# Reading the interface of a nanobody against phenol hydroxylase

The starting design is a nanobody (VHH) of 122 residues, set against the strands, helix and loops of a gammaproteobacterial phenol hydroxylase. Every structure and binding outcome here comes from computer prediction, with nothing measured in an experiment.

Target sequence: MMVNSNVESDEPIKQAHFVHVTGILKNKFVEFDYSIGTPTLYVELVLPFKQFRQFCIKHDVEELTTEQQHEVELDKLKWRHGQLD

Starting binder: QVQLQESGGGSVQPGGSLTLSCAASGYPFILLDFGWFRQAPGKENEGVAAIEALDGDTTYADSVKGRFTISRDNAKDTVYLRMNSLKPEDTAIYYCASRRPYFSRGGTFDYWGQGTQVTVSS

Modelled complex:
């Protein structure tokens, strides 16, 4: 439920924070995808190495599994193909 | 998945030197922490040396300080353990291990090599 309309729900849903490193830029920056709960709904971010470390610790992030990485790559191809048509 | 492969083990006399290598692949090398661990017969696995991602800060077990040096070569995706002044007590299987520090706050090492035997015989 995206909106808390169910008064019988007693526990907040804790969503996982996902990070997937996609590249290293100029040997100074980490390029990565960041998502909460749903790996295919990510934002692309770039941070210097130390800020990336702090970001990951702050959000207690998880790395995508191989299966999740595959799902994200398939989803990217679907959206890229549709946008390029 | 990080893949690790050790090499360079062997037999040496007390006082001798040996350099171990650990080739890493499957993740951007510069972002990984590395450690060397060892397990002697009948003993628990113990940490020997570690080197941090990025800044390259090092730590050592008291038993090896001044004798062992950990280093990394980011161009070759390889970690080294240079062991000098070897003692019979250093006889063990040596393991290269790695972790992504951004997901394991001072935690355990998640990826391990197969190990390489070091024997120091009198």
């Amino acid at each position: 439920m995206m909106v808390n309309s169910n008064v019988e729900s007693d526990e907040p849903i804790k969503q996982a924070h996902f990070v997937h490193v996609t590249g290293i830029l100029k040997n100074k920056f980490v390029e990565f995808d960041y998502s909460i709960g749903t790996p295919t709904l990510y934002v692309e971010l770039v941070l210097p190495f130390k800020q990336f470390r702090q970001f990951c610790i702050k959000h207690d992030v998880e790395e995508l599994t191989t299966e999740q990485q595959h799902e994200v790559e398939l989803d990217k191809l679907k959206w890229r193909h549709g946008q390029l048509d | 998945q990080v893949q690790l492969q050790e090499s360079g083990g062997g037999s040496v006399q007390p006082g001798g030197s040996l350099t171990l290598s650990c080739a890493a692949s499957g993740y951007p090398f510069i972002l990984l922490d590395f450690g060397w661990f060892r397990q002697a017969p009948g003993k628990e696995n113990e940490g020997v040396a570690a080197i941090e991602a990025l800044d390259g800060d090092t730590t050592y077990a008291d038993s090896v300080k001044g004798r062992f040096t950990i280093s990394r070569d980011n161009a070759k995706d390889t970690v080294y353990l240079r062991m000098n002044s070897l003692k019979p007590e250093d006889t063990a299987i040596y393991y290269c291990a790695s972790r992504r520090p951004y997901f394991s706050r001072g935690g355990t090492f998640d990826y391990w090599g197969q190990g390489t035997q070091v024997t120091v015989s009198s």

Numbering runs sequentially along each chain, without an antibody scheme. In the binder's CDR1, I30 and L31 cover a hydrophobic patch formed by target V21, I24, V30 and F49. In CDR2, L54 meets target F49 and D55 pairs with target K50. In CDR3, Y102 lies against target F52 and C56, F103 rests on target E62 and E63, and R100 forms a salt bridge with that E63.

Each candidate mutates the incumbent, the best binder so far, which at first is the starting design.

## The target's strands and acidic loop

Candidate 1. Is predicted binding worse or better with P28F and F103L? P28 only grazes target V21, while F103 lies on target E62 and E63.

Result: Far better, and both mutations enter the incumbent. F28 spreads across target V21, T22, G23 and I24, and L103 adds target V61 to the old contacts. Wider hydrophobic coverage probably helps, but the credit cannot be divided.

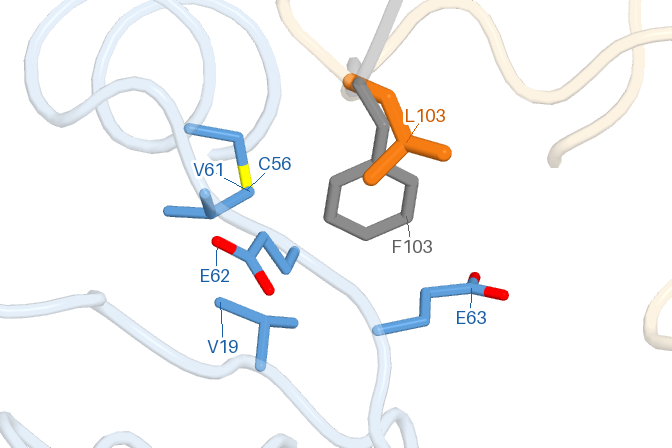
F103L near target V61, E62 and E63, with the old side chain gray, the new one orange and target residues blue. In every panel, a dashed line is a polar contact in that particular model; the description keeps to bonds found in a majority of the models.

Candidate 2. Imagine changing only R100E, replacing the arginine paired with target E63. How would predicted affinity compare?

Result: Lower than the incumbent's. E100 finds no lasting partner, binder Y27 loses its hydrogen bond to target E63, and binder L31 leaves target F49. The likely cause is a negative charge where the target's glutamate favors a positive one.

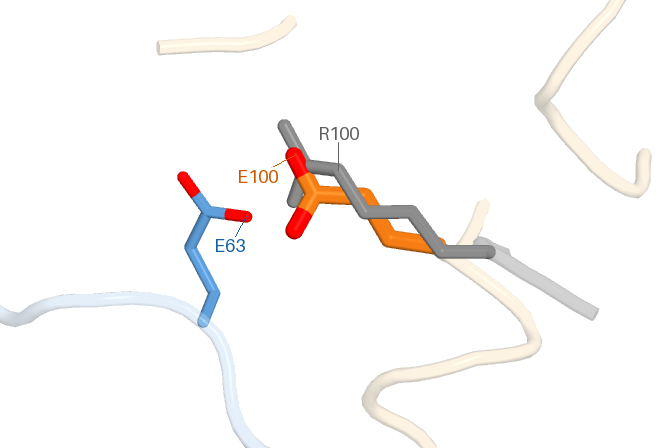
R100E beside target E63.

Candidate 3. Do F28W and Y102R affect modelled binding? F28 covers target V21 through I24; Y102 touches target F52, C56 and E63, hydrogen-bonding to the last.

Result: They seem to: binding weakens. W28 keeps its contacts and adds a hydrogen bond to the backbone of target V21, but R102 retains only target C56. Losing the ring at 102 is the likelier culprit, though neither mutation is tried alone.

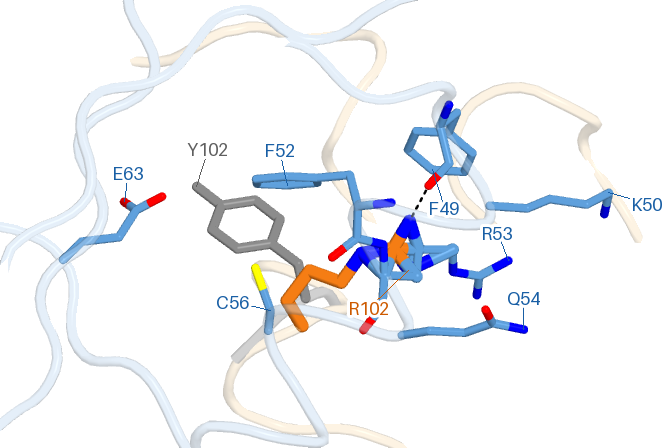
Y102R near target F52, R53, C56 and E63.

Candidate 4. Do F28P, D57T, R100Y and L103S make a weaker predicted binder? F28 covers the target's strand, D57 has no steady partner, R100 pairs with target E63, and L103 lies along target V61 through E63.

Result: Yes, much weaker. P28 keeps only target V21 and I24, Y100 touches target E63 without a salt bridge, and T57 and S103 hold nothing. Binder D33 gains a salt bridge to target R53, but binder R99 brings a like charge close to it. Several losses probably add up.

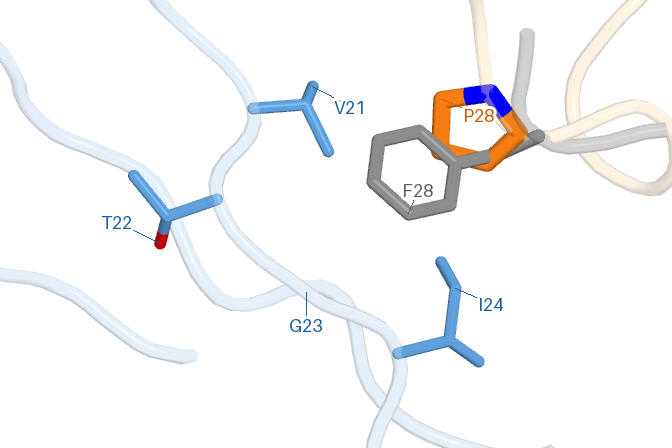
F28P against target V21, T22, G23 and I24.

## The hydrophobic patch and neighboring helix

Candidate 5. Do L31F, L54V, Y102F and L103I weaken or strengthen the predicted grip? L31 sits on the hydrophobic patch, L54 on target F49, Y102 on target F52, C56 and E63, and L103 on the acidic loop.

Result: They weaken it greatly, and no reliable binding arrangement emerges. All four replacements are hydrophobic, so shape may matter as much as oiliness, but there are no dependable contacts to explain the loss.

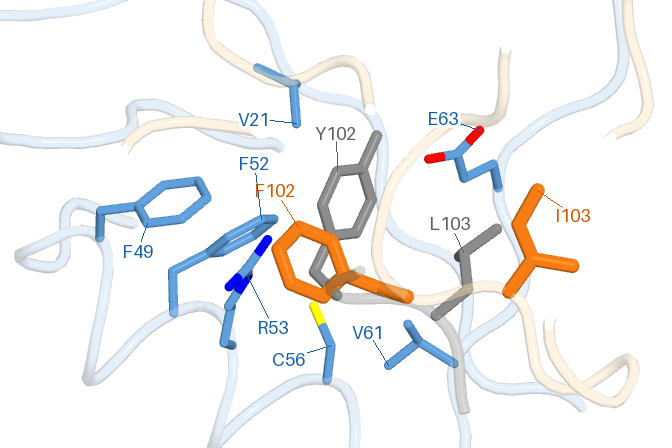
Y102F and L103I with target F52, C56, V61 and E63.

Candidate 6. Do F28P and I30G reduce predicted binding? F28 covers target V21 through I24, and I30 also rests on that I24.

Result: Yes, they reduce it. P28 and G30 merely brush the strand. New contacts elsewhere, including binder L54 with target N27, apparently cannot replace the lost hydrophobic cover.

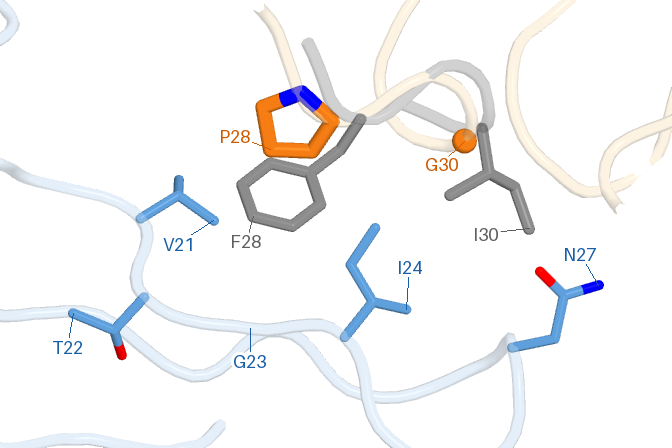
F28P and I30G beside target V21, I24 and N27.

Candidate 7. Is predicted binding worse or better with P101A? This CDR3 proline leans on target R53.

Result: Better, and A101 joins the incumbent. It touches target F49 and makes a backbone hydrogen bond with target R53. Replacing the rigid ring with a small side chain may let the loop settle more comfortably against the helix.

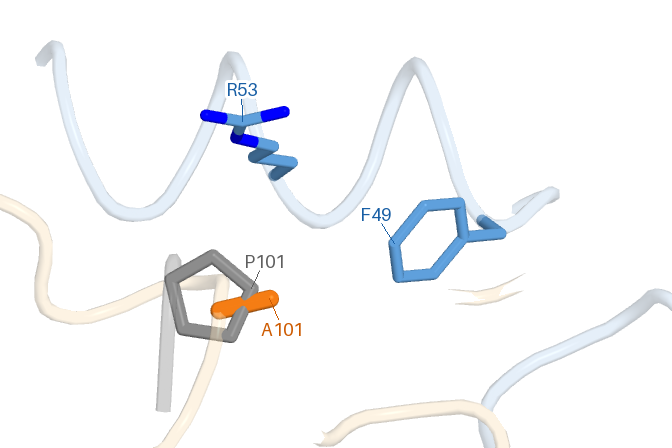
P101A next to target F49 and R53.

Candidate 8. Suppose the only mutation is S104R, at a serine that just brushes target I57. How would computed affinity compare?

Result: Roughly unchanged, so the incumbent stays. R104 reaches target D60 but forms no salt bridge. Touching an acidic residue, apparently, need not bring a gain.

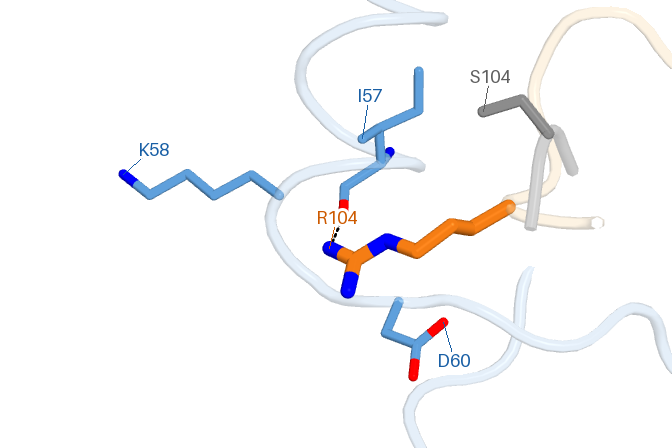
S104R near target I57, K58 and D60.

Candidate 9. Does A101M affect predicted binding? A101 has the target F49 contact and the backbone hydrogen bond to target R53.

Result: It doesn't appear to, and A101 stays. M101 gives up both interactions and lies against target R53, while binder I30 gains target F49 and binder L54 gains target K50. These exchanges may cancel, which suggests that neither alanine interaction is indispensable.

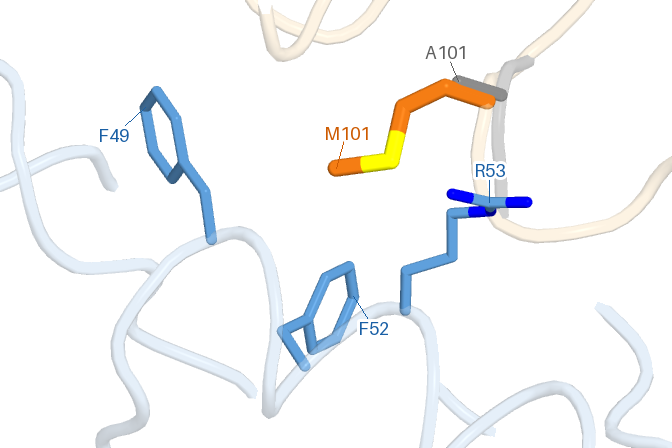
A101M among target F49, F52 and R53.

Candidate 10. Does I30F make a weaker predicted binder? I30 now touches target I24 and N27.

Result: Not weaker, just equivalent, and I30 remains. F30 keeps both contacts and adds target F49. The position seems to accept a larger hydrophobic group without rewarding it.

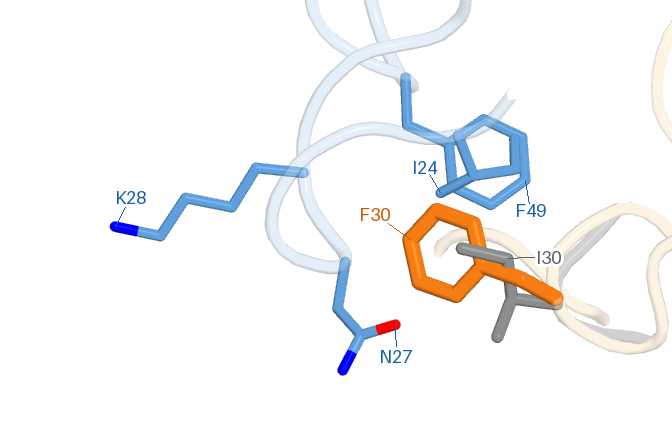
I30F near target I24, N27 and F49.

## The CDR loops around target E63 and F49

Candidate 11. Do F28P, R100P, L103Y and S104T weaken or strengthen the modelled grip? F28 covers target V21, G23 and I24, R100 pairs with target E63, L103 touches target V61 and E63, and S104 skims target I57.

Result: They weaken it sharply, leaving no trustworthy placement on the target. Removing both the CDR1 ring and the salt bridge plausibly loosens separate anchors at once.

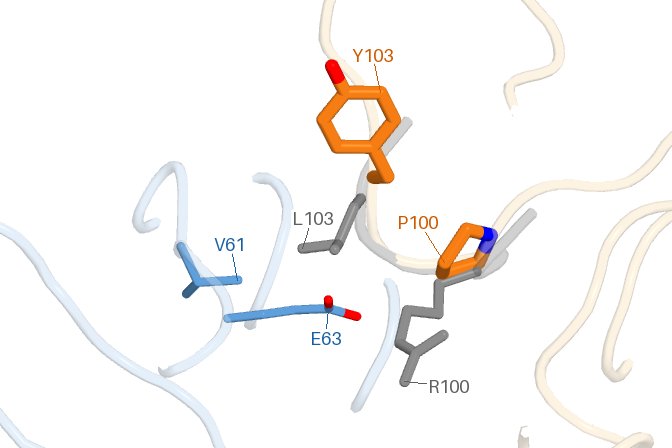
L103Y and R100P with target V61 and E63.

Candidate 12. Do A101V and R105G reduce predicted binding? A101 meets target F49 and R53, while R105 has no lasting target contact.

Result: Yes, severely. V101 keeps the backbone hydrogen bond but loses target F49, and G105 touches nothing steadily. Binder Y102 also leaves target R53, and binder L103 leaves target V61. Since methionine is tolerated at 101, size alone is a poor explanation; valine's branching or glycine's flexibility may disturb CDR3.

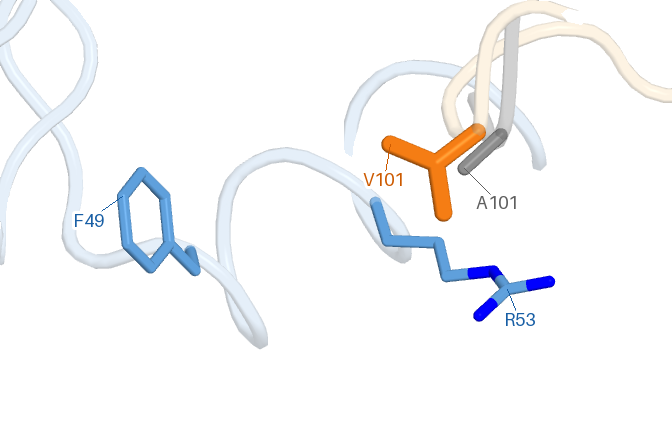
A101V beside target F49 and R53.

Candidate 13. Is predicted binding worse or better with L31F and R100G? L31 nestles among target V21, I24, V30 and F49, and R100 pairs with target E63.

Result: Far worse, with no convincing complex. Glycine cannot form the salt bridge, and phenylalanine may crowd the patch; either or both could be responsible.

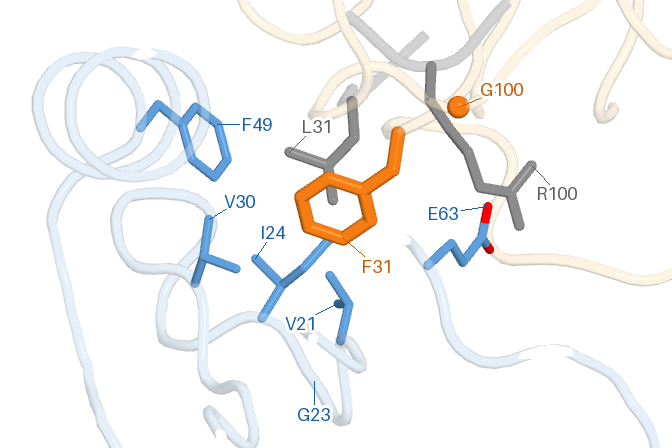
L31F and R100G with target V21, I24, V30, F49 and E63.

Candidate 14. Picture the incumbent with Y27R, L54Y, Y102K and L103Q. Y27 hydrogen-bonds to target E63, L54 touches target F49, Y102 spans target F52, R53, C56 and E63, and L103 meets target V61 and E63. How would predicted affinity compare?

Result: Much lower, and the binder's position becomes uncertain. Although lysine and glutamine might seem suited to an acidic loop, they probably sacrifice needed nonpolar packing. The other mutations may contribute too.

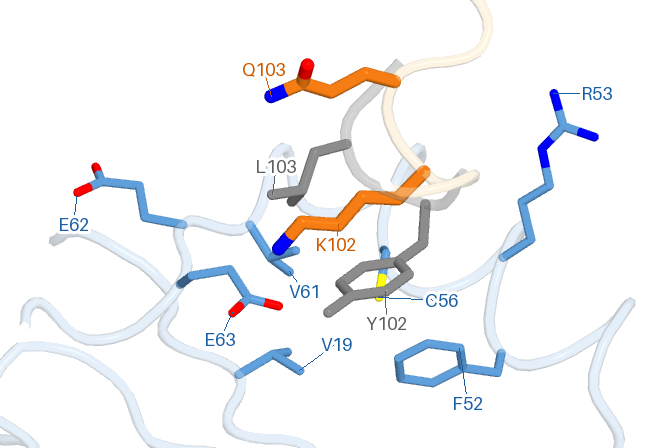
Y102K and L103Q, laid onto the earlier design's pose, near target F52, C56, V61 and E63.

Candidate 15. Does L54V affect computed binding? L54 rests on target F49.

Result: Apparently not, and the incumbent keeps L54. V54 still reaches target F49, so a shorter hydrophobic side chain seems sufficient. This mutation is therefore unlikely to explain candidate 5 by itself.

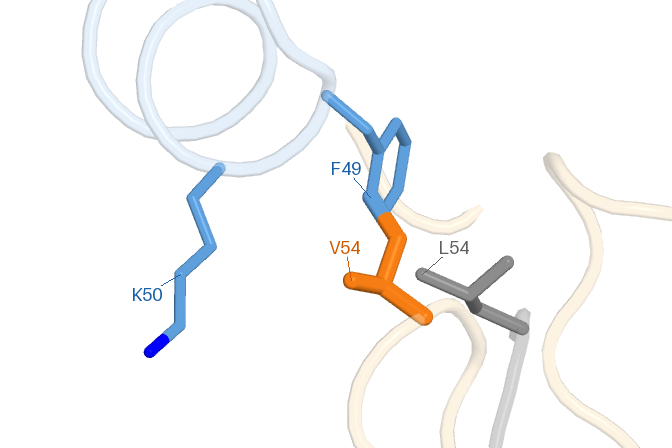
L54V next to target F49 and K50.

Candidate 16. Do Y27H, L31W, L54I and Y102M make a weaker predicted binder? Y27 and Y102 hydrogen-bond to target E63, Y102 also lies on the helix, L31 fills the hydrophobic patch, and L54 touches target F49.

Result: Yes, far weaker, with no dependable binding position. Every candidate with an aromatic residue at 31 shares this outcome, suggesting limited room, although each carries other mutations too.

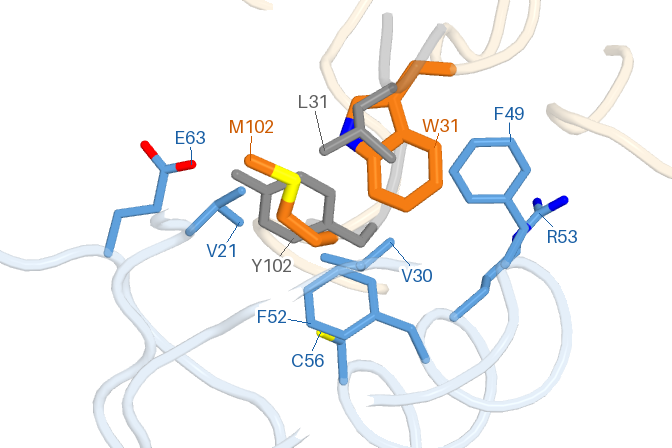
Y102M and L31W with target V21, V30, F49, F52 and C56.

## The acidic loop and the helix's charged residues

Candidate 17. Does L103Y weaken or strengthen the predicted grip? L103 touches target V61 and E63.

Result: It weakens it. Y103 keeps these contacts, adds target E62, and hydrogen-bonds to target E63, including its backbone, while binder Y102 loses its packing there. The contacts do not readily explain the decline, though the bulkier ring may displace its neighbor.

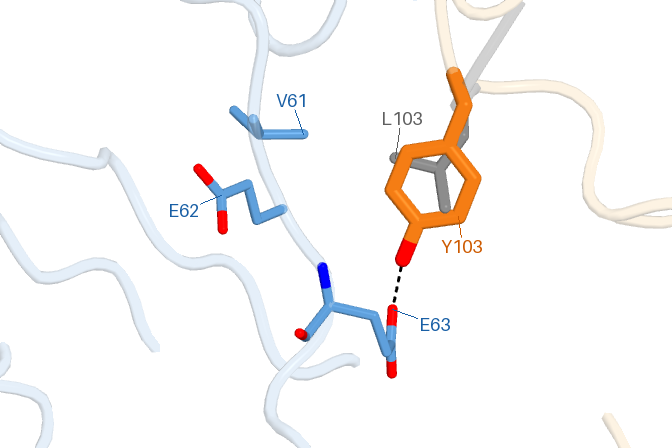
L103Y against target V61, E62 and E63.

Candidate 18. Do I30M, E52D, Y102W and S104R reduce predicted binding? I30 touches target I24 and N27, E52 grazes target R53, Y102 spans target F52, R53, C56 and E63, and S104 brushes target I57.

Result: No, they increase it, and all four enter the incumbent. M30 adds target F49, D52 forms a salt bridge with target R53, and R104 forms one with target D60. W102 gives up the tyrosine's hydrogen bond and target R53 contact but extends to target V19, V21 and V61. That broader hydrophobic reach may help, but the gain belongs to the group; S104R alone makes no clear difference.

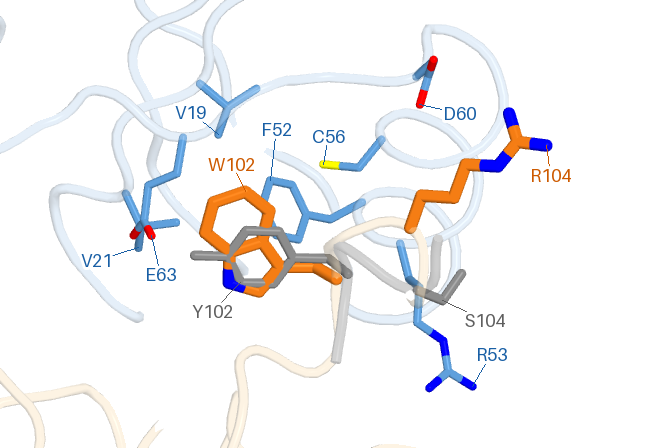
Y102W and S104R with target V19, V21, F52, C56 and D60.

Candidate 19. Is predicted binding worse or better with D55E? In the incumbent, D55 no longer has a steady target partner.

Result: Neither; it is essentially unchanged, and D55 stays. E55 also finds no partner. Binder D52 loses its salt bridge to target R53, suggesting that this pairing contributes little.

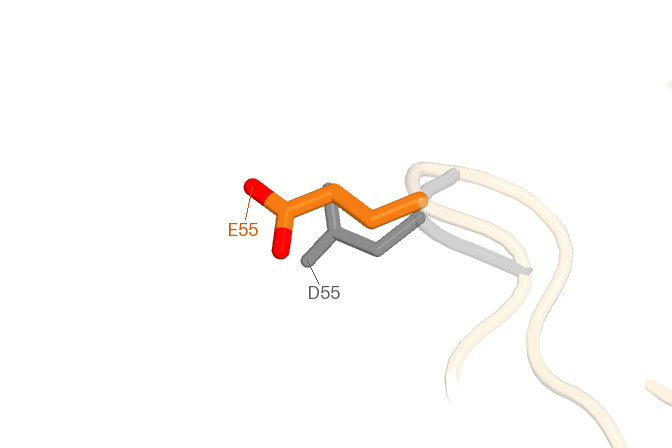
D55E, with no target residue near enough to be drawn.

## What the predictions favor against this target

The best design is candidate 18, which carries P28F, I30M, E52D, P101A, Y102W, F103L and S104R. Its interface is modelled with confidence, and its predicted binding is far better than the starting design's.

Final binder: QVQLQESGGGSVQPGGSLTLSCAASGYFFMLLDFGWFRQAPGKENEGVAAIDALDGDTTYADSVKGRFTISRDNAKDTVYLRMNSLKPEDTAIYYCASRRAWLRRGGTFDYWGQGTQVTVSS

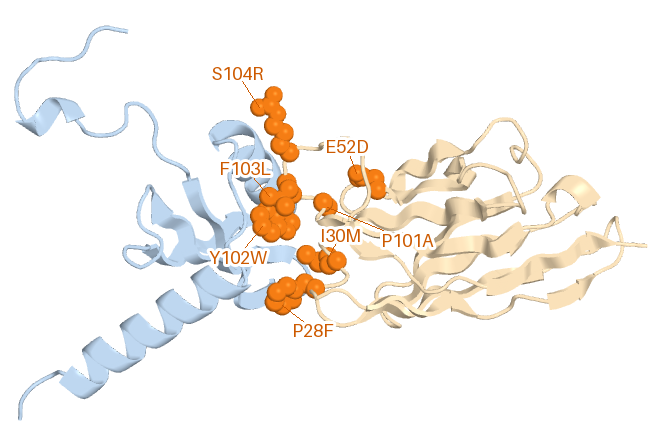
The whole final complex, with the target pale blue, the binder pale orange, and side chains that differ from the start as orange spheres.

The predictions favor hydrophobic cover over the target's strands and F49. The binder supplies it with an aromatic ring at 28, leucine at 31, and nonpolar side chains at 30 and 54, where size is more negotiable. In CDR3, they favor a large aromatic residue at 102, reaching from target V19 and V21 to F52 and C56, with alanine or methionine at 101 and leucine at 103.

Among the charges, binder R100 opposite target E63 has the clearest support. Binder D52 and R104 complement target R53 and D60, but neither shows a benefit of its own.

The predictions argue directly against glutamate at 100 and tyrosine at 103. From combined mutations, and so less certainly, they also discourage proline at 28, glycine at 30, aromatics at 31, basic residues at 102, polar residues at 103, and A101V with R105G. Extra contacts and hydrogen bonds alone do not guarantee stronger predicted binding.